# A nanobody against a DUF4359 domain-containing protein from Rhodothermus

Target sequence: MRIGLVLLLTVAGVLYLYNPKPRAFEEYVRNRAAEHLQQELGSSAVGRAFADAGADLAAVLARKAARRDNYYLWSIYTVDPDGDDGEKDYWRFLGIGGQFFLIERPVR

Starting nanobody, numbered sequentially along the chain: QVQLVESGGGLVQPGGRLRLSCAASGFPFNYGIMQWYRQSPGTERELVAAILIVTGRTDYGDSVKGRFTISRDNAKTTVYLEMNSLKPEDTATYYCSAFQLFARYWGRGTQVTVSS

Predicted complex (target, then binder):
Amino acid sequence: MRIGLVLLLTVAGVLYLYNPKPRAFEEYVRNRAAEHLQQELGSSAVGRAFADAGADLAAVLARKAARRDNYYLWSIYTVDPDGDDGEKDYWRFLGIGGQFFLIERPVR
Amino acid sequence: QVQLVESGGGLVQPGGRLRLSCAASGFPFNYGIMQWYRQSPGTERELVAAILIVTGRTDYGDSVKGRFTISRDNAKTTVYLEMNSLKPEDTATYYCSAFQLFARYWGRGTQVTVSS
């Protein structure tokens, strides 16, 4: 009984502390976009600089267009770049344990 | 939904010029990274030019640098590729591409043929 309660409270406390905040999401988007663009633009110094600029733009989009639903132990980040809810053109991410996972992508 | 419509392809003689257009819709154009790619049969798709729409910054593939120019018209949400001093090796299908967040979108392509 007491060991189970201690483990539950410990796990909850850890998840609460590692519930990733909006700045962590922006950095996640930046890094993932940079990886994607690096793959497409190659490894040249010019290509890397352009990929970095594009990654910064993706992070700005994530900051301006993302909505966080905070569930205390985890969060859901929804990115809807055009704000038009007539189409399913948004991304949804689970933020948990300091990490992010894509859970829903635009329907097309 | 993202739509990319290329136009302006055709047949041209060596040393000639063409202007390709890509009309874009379905995403916030100012946050887009727009690119031109080309592909000849039996080859991998090659990056030709890229433009960061919000700043106008550009980058070019080595084989076209100095001959091709990418530009944008934000009012028309359109990207252009002006191709000068065309060579037979520029013969390919040219594709407009948009990068948004983690997704890349492609147009249908337009054929450019450089031949005597």

All structures and effects on binding described here are computed estimates, and none has been tested experimentally.

## Around the target's Phe93, Phe50 and Pro81

Trial 1 makes the change p.Phe102Tyr in the binder's CDR3, where phenylalanine rests against target Val29, Arg32 and Phe93. If the binder takes on this change, its predicted engagement is preserved, and the starting design remains the incumbent, the best so far. Tyrosine trades Val29 for target Ala33 and His36, while binder Leu101 picks up Val29. The site seems to accept a hydroxyl without rewarding it.

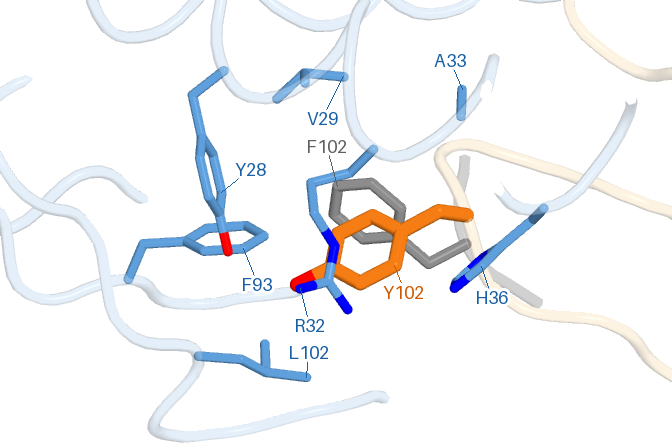
The p.Phe102Tyr change beside target Val29, Arg32, His36 and Phe93, with the old side chain gray, the new one orange and target residues blue. Only one of the repeated predictions is pictured each time, with dashes for its possible hydrogen bonds; the text follows the consensus of the predictions, so the two can differ.

Trial 2 tests p.Leu52Phe in CDR2, where leucine lies against target Phe50 and Leu57. This change disfavors binding in the model and is dropped. The variant cannot be placed reliably, so its contacts are unknown; a rigid ring may fit poorly where a branched side chain sits.

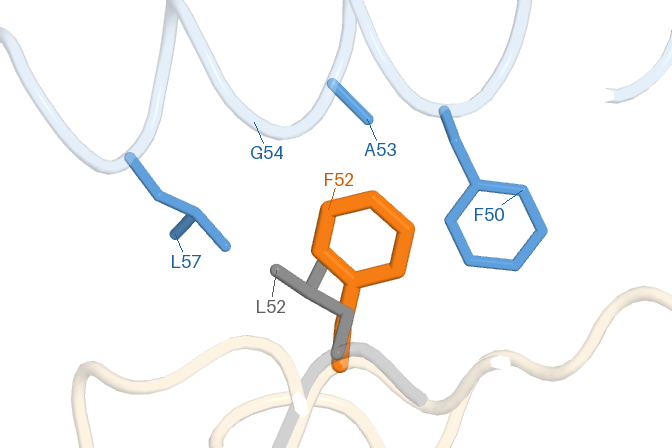
The p.Leu52Phe change near target Phe50, Ala53 and Leu57.

Trial 3 introduces p.Pro28Ala in CDR1, replacing a proline that touches the target's loop residue Pro81. The predicted outcome is an improvement, and the variant becomes the incumbent. Alanine meets target Leu61, binder Tyr31 reaches target Lys64, and binder Leu101 gains target Leu61 and Pro81. Removing proline's backbone constraint may let the loops settle more closely.

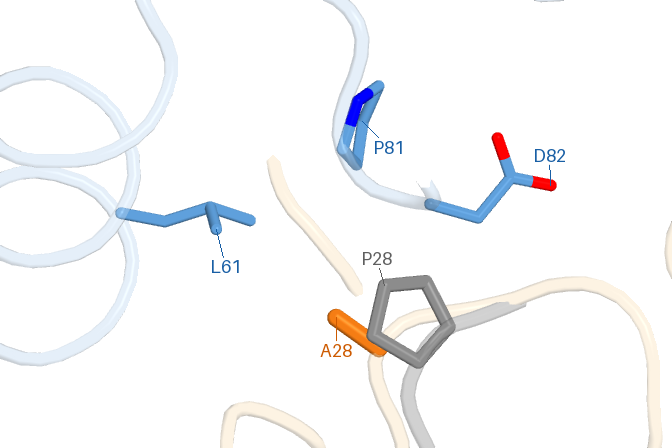
The p.Pro28Ala change with target Leu61, Pro81 and Asp82.

Trial 4 makes p.Leu101Phe in CDR3, where leucine contacts target Ala58, Leu61 and Pro81. With it included, the binder is expected to track the incumbent closely, and it is not kept. The ring spans target Val29, Leu61, Ala62, Val79, Trp91 and Phe93, a hydrophobic pocket between helices and strands. Binder Tyr31 and Arg104 lose packing against target Lys64 and Glu40, respectively, perhaps offsetting the gain.

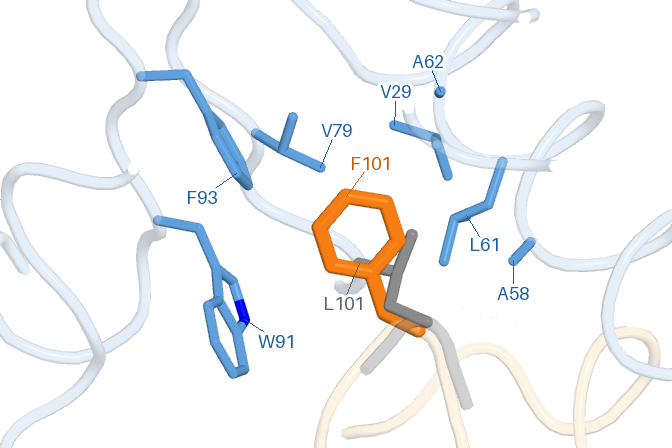
The p.Leu101Phe change among target Val29, Leu61, Val79, Trp91 and Phe93.

Trial 5 tests p.Phe27Tyr at a CDR1 residue that only grazes target Asp82. The model expects binding to rise, and this variant takes over as incumbent. Tyrosine is just as peripheral. Binder Phe99 gains target Glu40 and Leu41, while binder Gln100 and Arg104 lose some packing. These contacts offer no clear explanation.

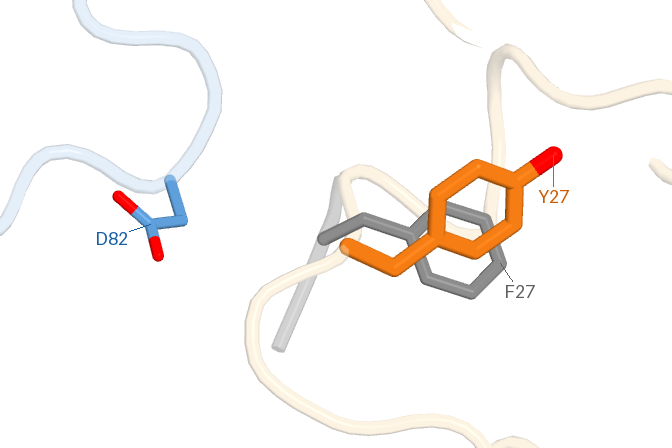
The p.Phe27Tyr change near target Asp82.

## CDR3 between the helices and strands

Trial 6 introduces p.Phe102Leu, removing a ring that touches target Val29, Arg32, Trp91 and Phe93. Predicted affinity comes out even, and the incumbent stays. Leucine keeps those partners and adds target Ala33, with mixed gains and losses elsewhere. The position appears to need nonpolar bulk more than aromaticity.

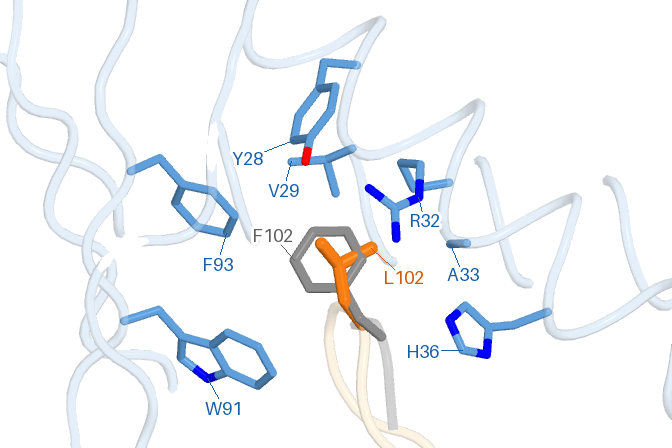
The p.Phe102Leu change among target Val29, Arg32, Ala33, Trp91 and Phe93.

Trial 7 makes p.Arg104Leu in CDR3, where arginine forms a salt bridge with target Glu40. If the binder adopts it, engagement will likely be preserved; the incumbent is unchanged. Leucine lies against Glu40, and binder framework residues Tyr37 and Leu47 gain target Leu41 and Val46, though binder Phe99 loses some packing. The charge pair may be worth little, as is common near solvent.

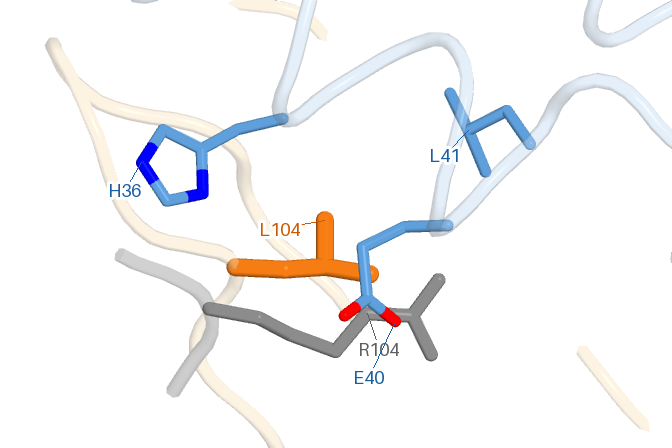
The p.Arg104Leu change beside target His36, Glu40 and Leu41.

Trial 8 repeats p.Leu101Phe, now with Tyr27 in the binder and with Leu101 touching target Ala58, Leu61, Val79, Pro81 and Trp91. Here the change is predicted to disfavor binding and is discarded. The ring gains target Val29, Ala62 and Phe93 but gives up Ala58, Pro81 and, unlike in trial 4, Leu61. Its fit apparently depends on the rest of the binder.

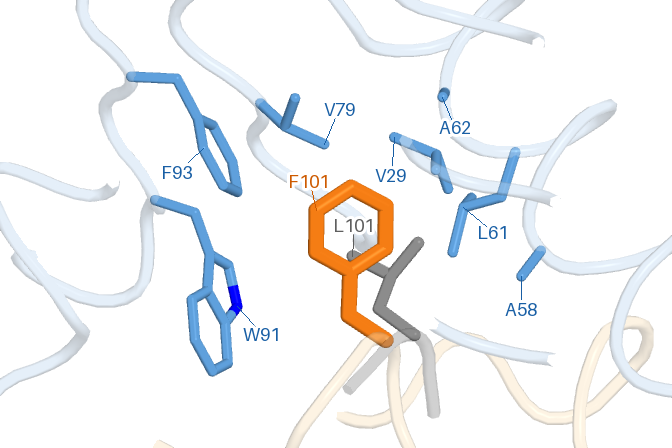
The p.Leu101Phe change with target Ala58, Leu61, Ala62, Val79 and Trp91.

Trial 9 combines p.Thr58Ala, p.Leu101Phe and p.Arg104Gln. Binder Thr58, in CDR2, skims target Phe50, Leu101 occupies the pocket, and Arg104 pairs with target Glu40. The computed outcome is a loss, so none is kept. The new alanine remains marginal, glutamine packs against Glu40, and the ring again misses target Leu61, as does binder Ala28. The result resembles trial 8, but the three effects cannot be separated.

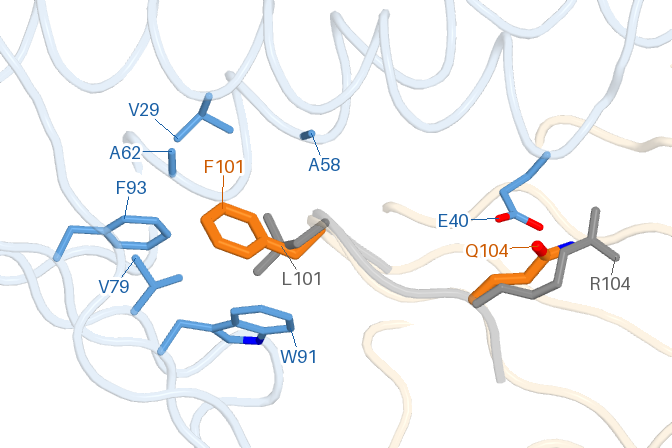
The p.Leu101Phe and p.Arg104Gln changes with target Val29, Glu40, Val79 and Trp91.

## CDR1 and the neighboring loops

Trial 10 tests p.Tyr31Glu in CDR1, where tyrosine covers the target's helical Val60 and Leu61. With this change, the binder is expected to underperform the incumbent, which stays. Glutamate touches target Leu57 and forms a salt bridge with target Lys64, but leaves Val60 and Leu61. A charge pair probably cannot replace a ring on this hydrophobic surface.

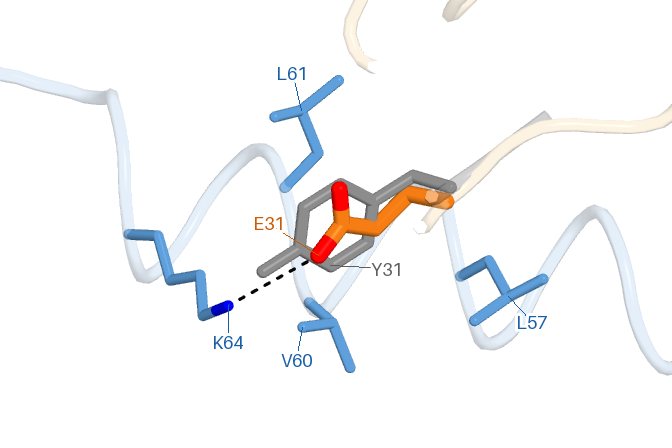
The p.Tyr31Glu change beside target Leu57, Val60, Leu61 and Lys64.

Trial 11 joins p.Thr58Ala, p.Leu101Phe and p.Phe102Leu, altering the marginal contact with target Phe50 and both CDR3 residues that touch target Trp91. The model expects binding to hold, and the set is not adopted. Binder Phe101 now retains target Leu61, while binder Leu102 contacts target Arg32, Ala33, Trp91 and Phe93. A smaller neighbor may ease the ring's fit, although some CDR1 and CDR2 packing is lost.

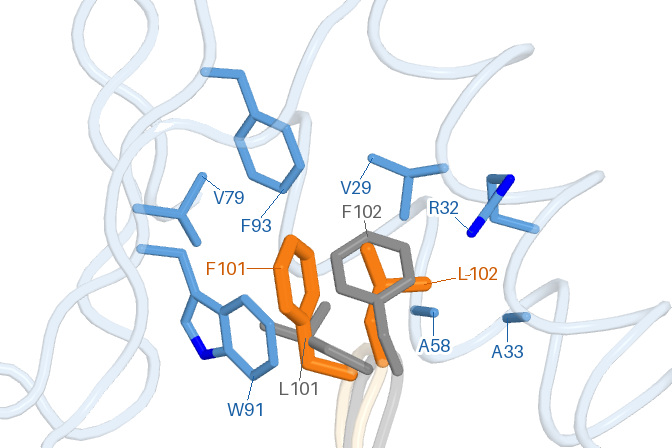
The p.Leu101Phe and p.Phe102Leu changes among target Val29, Arg32, Val79, Trp91 and Phe93.

Trial 12 introduces p.Gly26Asn at a CDR1 position that brushes target Asp82. Modeled affinity comes out even, leaving the incumbent in place. Asparagine makes no firmer contact, and a backbone hydrogen bond between binder Gln1 and target Asp89 disappears. This edge seems to contribute little.

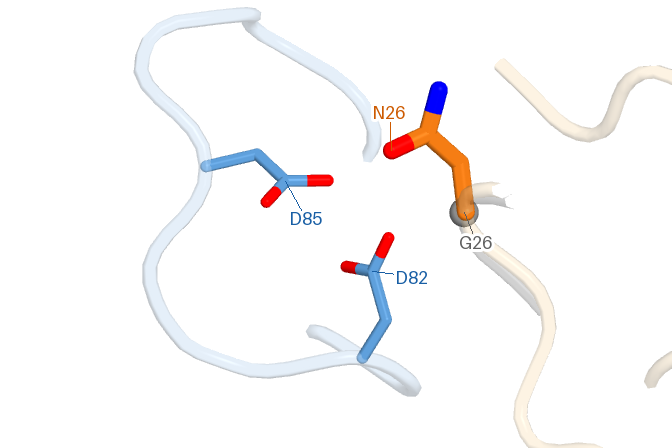
The p.Gly26Asn change near target Asp82 and Asp85.

Trial 13 combines p.Ala28Val with the CDR2 changes p.Arg57Leu and p.Asp59Asn. The alanine touches target Leu61 and Pro81, the arginine target Phe50, and the aspartate target Val46 and Phe50. If the binder takes on all three, engagement will likely be impaired, so they are dropped. Valine trades Leu61 for target Asp82, both CDR2 replacements keep Phe50, and asparagine loses Val46. Thinner packing on the helices may be responsible, but no single change can be blamed.

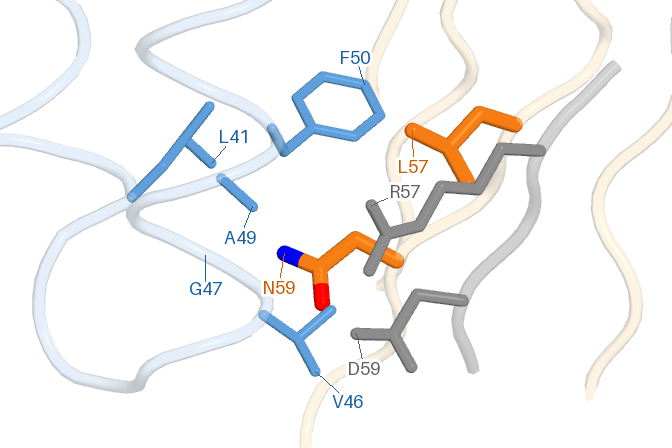
The p.Asp59Asn and p.Arg57Leu changes near target Val46 and Phe50.

Trial 14 brings together p.Tyr27Phe, p.Leu101Phe and p.Phe102Leu. Binder Tyr27 grazes target Asp82, Leu101 sits in the pocket, and Phe102 touches target Val29, Arg32, Trp91 and Phe93. Together the changes favor binding in the model, and all three pass into a new incumbent. The restored Phe27 has no stable partner, Phe101 spans the pocket including target Leu61, and Leu102 sits as in trial 11. Binder Arg104 also regains packing on target Glu40. Since the same CDR3 pair is neutral in trial 11, the benefit seems to depend on the combination.

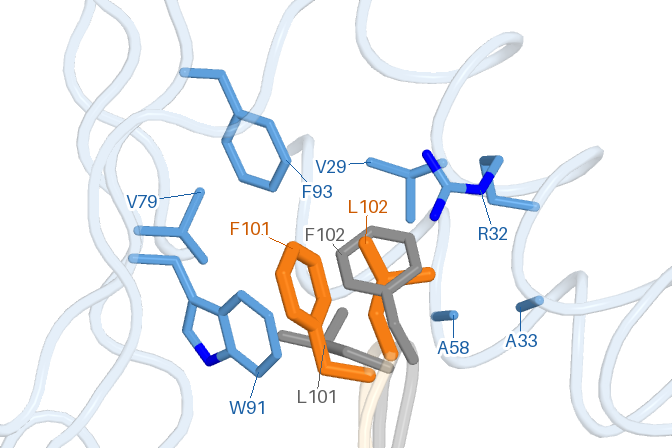
The p.Leu101Phe and p.Phe102Leu changes with target Val29, Ala33, Val79, Trp91 and Phe93.

## The pocket and its helical flanks

Trial 15 makes p.Leu52Trp, p.Arg57Gly and p.Phe101Leu. The old residues contact target Ala53, target Phe50 and the pocket, respectively. The predicted outcome is a large loss, and the incumbent stands. Tryptophan reaches Phe50 and Ala53, glycine makes no lasting contact, and leucine gives up target Ala62 and Phe93. An underfilled pocket, lost CDR2 packing or excess bulk at binder position 52 could each contribute.

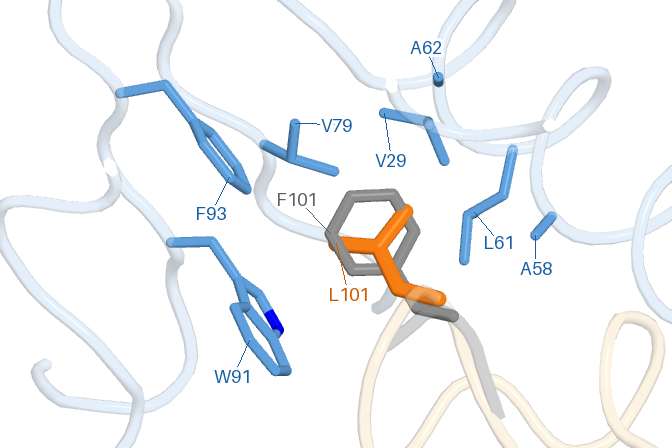
The p.Phe101Leu change among target Val29, Leu61, Ala62, Trp91 and Phe93.

Trial 16 tests p.Arg104Gln alone, at the arginine that packs and pairs with target Glu40. With it included, the binder is predicted to track the incumbent closely, and it is not carried forward. Glutamine hydrogen-bonds to target His36, while binder Arg45 takes over the salt bridge to Glu40. As in trial 7, alternative contacts seem to compensate.

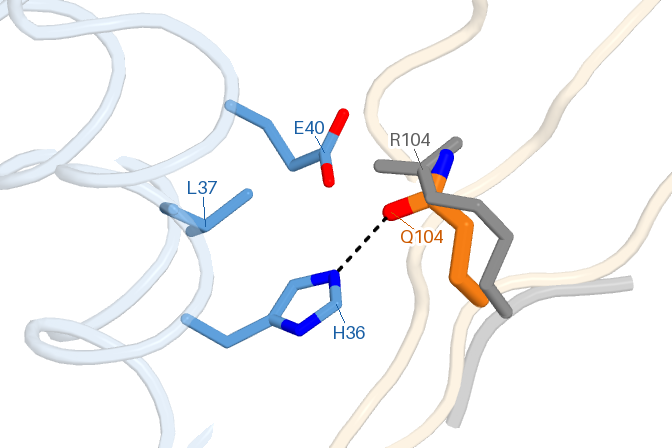
The p.Arg104Gln change beside target His36, Leu37 and Glu40.

Trial 17 combines p.Ala28Tyr, p.Asp59Thr and p.Phe101Tyr. The alanine now only skirts target Pro81 and Asp82, the aspartate touches target Val46, and the phenylalanine fills the pocket. The model expects binding to fall sharply, and the set is discarded. Binder Tyr28 spreads over target Leu61, Ala65, Pro81 and Asp82 and hydrogen-bonds to the backbone of target Gly83. Threonine shifts to target Phe50, and binder Tyr101 loses target Trp91 and Phe93. A hydroxyl may suit the nonpolar pocket poorly, though this trial does not isolate it.

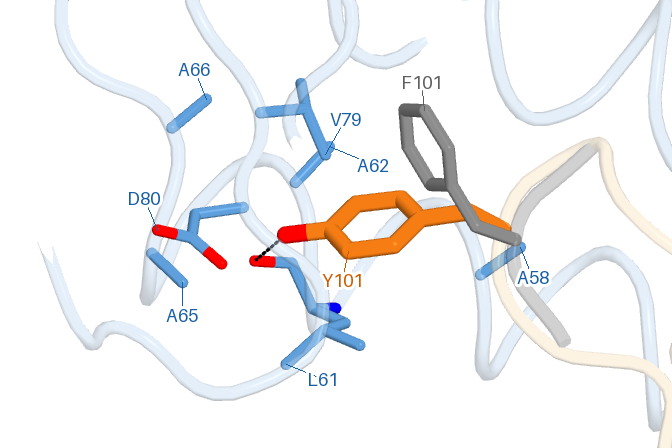
The p.Phe101Tyr change with target Leu61, Ala62, Val79 and Asp80.

Trial 18 makes p.Tyr31Arg and, in CDR3, p.Phe99Tyr and p.Tyr105Phe. Binder Tyr31 covers target Val60 and Leu61 and hydrogen-bonds to Lys64; Phe99 rests on target Ala33, His36 and Leu37; Tyr105 grazes target Trp91. Predicted affinity comes out far behind, and the incumbent stays. Arginine merely brushes target Leu57, binder Tyr99 hydrogen-bonds to His36 but loses Ala33, and binder Phe105 disengages. Losing the ring at position 31 is a plausible contributor, given trial 10.

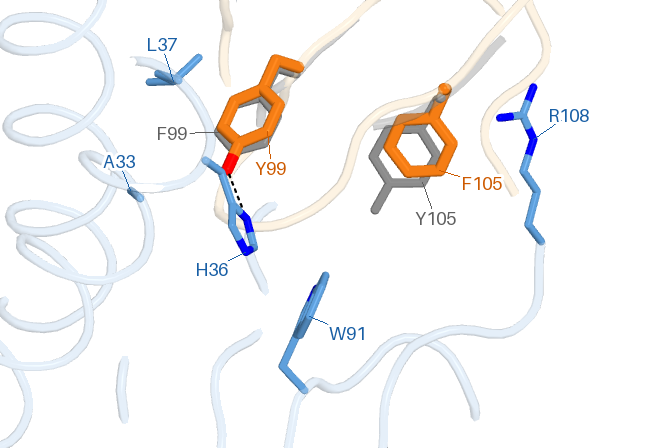
The p.Phe99Tyr and p.Tyr105Phe changes near target Ala33, His36, Leu37 and Trp91.

Trial 19 joins p.Leu52Asp, p.Arg104Tyr and p.Tyr105Trp, whose old residues meet target Ala53, Glu40 and, lightly, Trp91. If the binder adopts them, engagement will likely be severely impaired, so none is retained. Aspartate hardly reaches target Phe50 and Leu57, tyrosine lies on target Leu37 and Glu40, and tryptophan touches target Arg108. A charge facing a hydrophobic patch may be costly, but the other changes could share the blame.

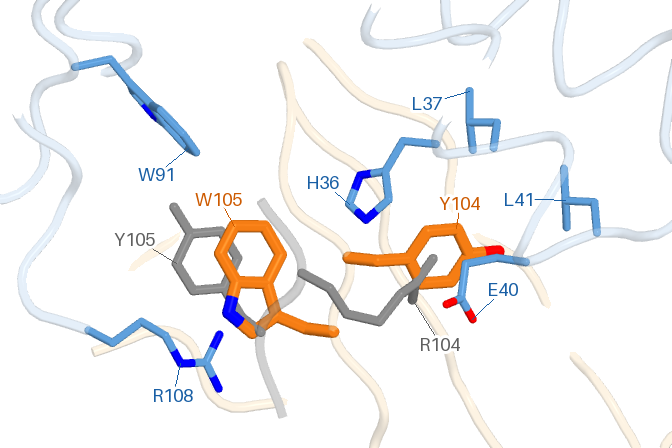
The p.Arg104Tyr and p.Tyr105Trp changes with target Leu37, Glu40, Trp91 and Arg108.

## The assembled interface

The best design overall comes from trial 14 and differs from the start by p.Pro28Ala, p.Leu101Phe and p.Phe102Leu. It is predicted to bind far better than the starting nanobody, with moderate confidence in the modeled interface.

Final sequence: QVQLVESGGGLVQPGGRLRLSCAASGFAFNYGIMQWYRQSPGTERELVAAILIVTGRTDYGDSVKGRFTISRDNAKTTVYLEMNSLKPEDTATYYCSAFQFLARYWGRGTQVTVSS

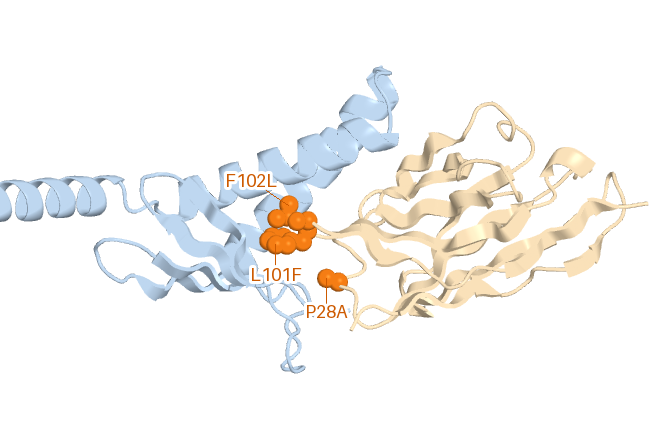
The whole final complex, with the target pale blue, the binder pale orange and the side chains that differ from the start as orange spheres.

## What the target wants from a binder

The predictions favor a largely hydrophobic interface centered on CDR3. Binder Phe101 fills the pocket of target Val29, Leu61, Ala62, Val79, Trp91 and Phe93, but is favored only together with Leu102 and Phe27. Binder position 102 otherwise accepts leucine, phenylalanine or tyrosine, while Phe99 covers target Ala33, His36 and Leu37.

In CDR1, the models favor alanine over proline at position 28 and tyrosine at 31, over target Val60 and Leu61. Binder Ile33 and the CDR2 residues Ala50, Leu52, Val54 and Arg57 pack along the target's surface from Phe50 to Leu57, with leucine the preferred side chain among those tried at 52. Binder position 104 is permissive, accepting leucine or glutamine in place of its salt-bridging arginine.

The predictions argue against glutamate at binder position 31 and phenylalanine at 52. Less certainly, because they appear only in combinations, they also argue against arginine at 31, tryptophan or aspartate at 52, and tyrosine at 101. On this target, a new salt bridge or hydrogen bond is not expected to repay the loss of good nonpolar packing.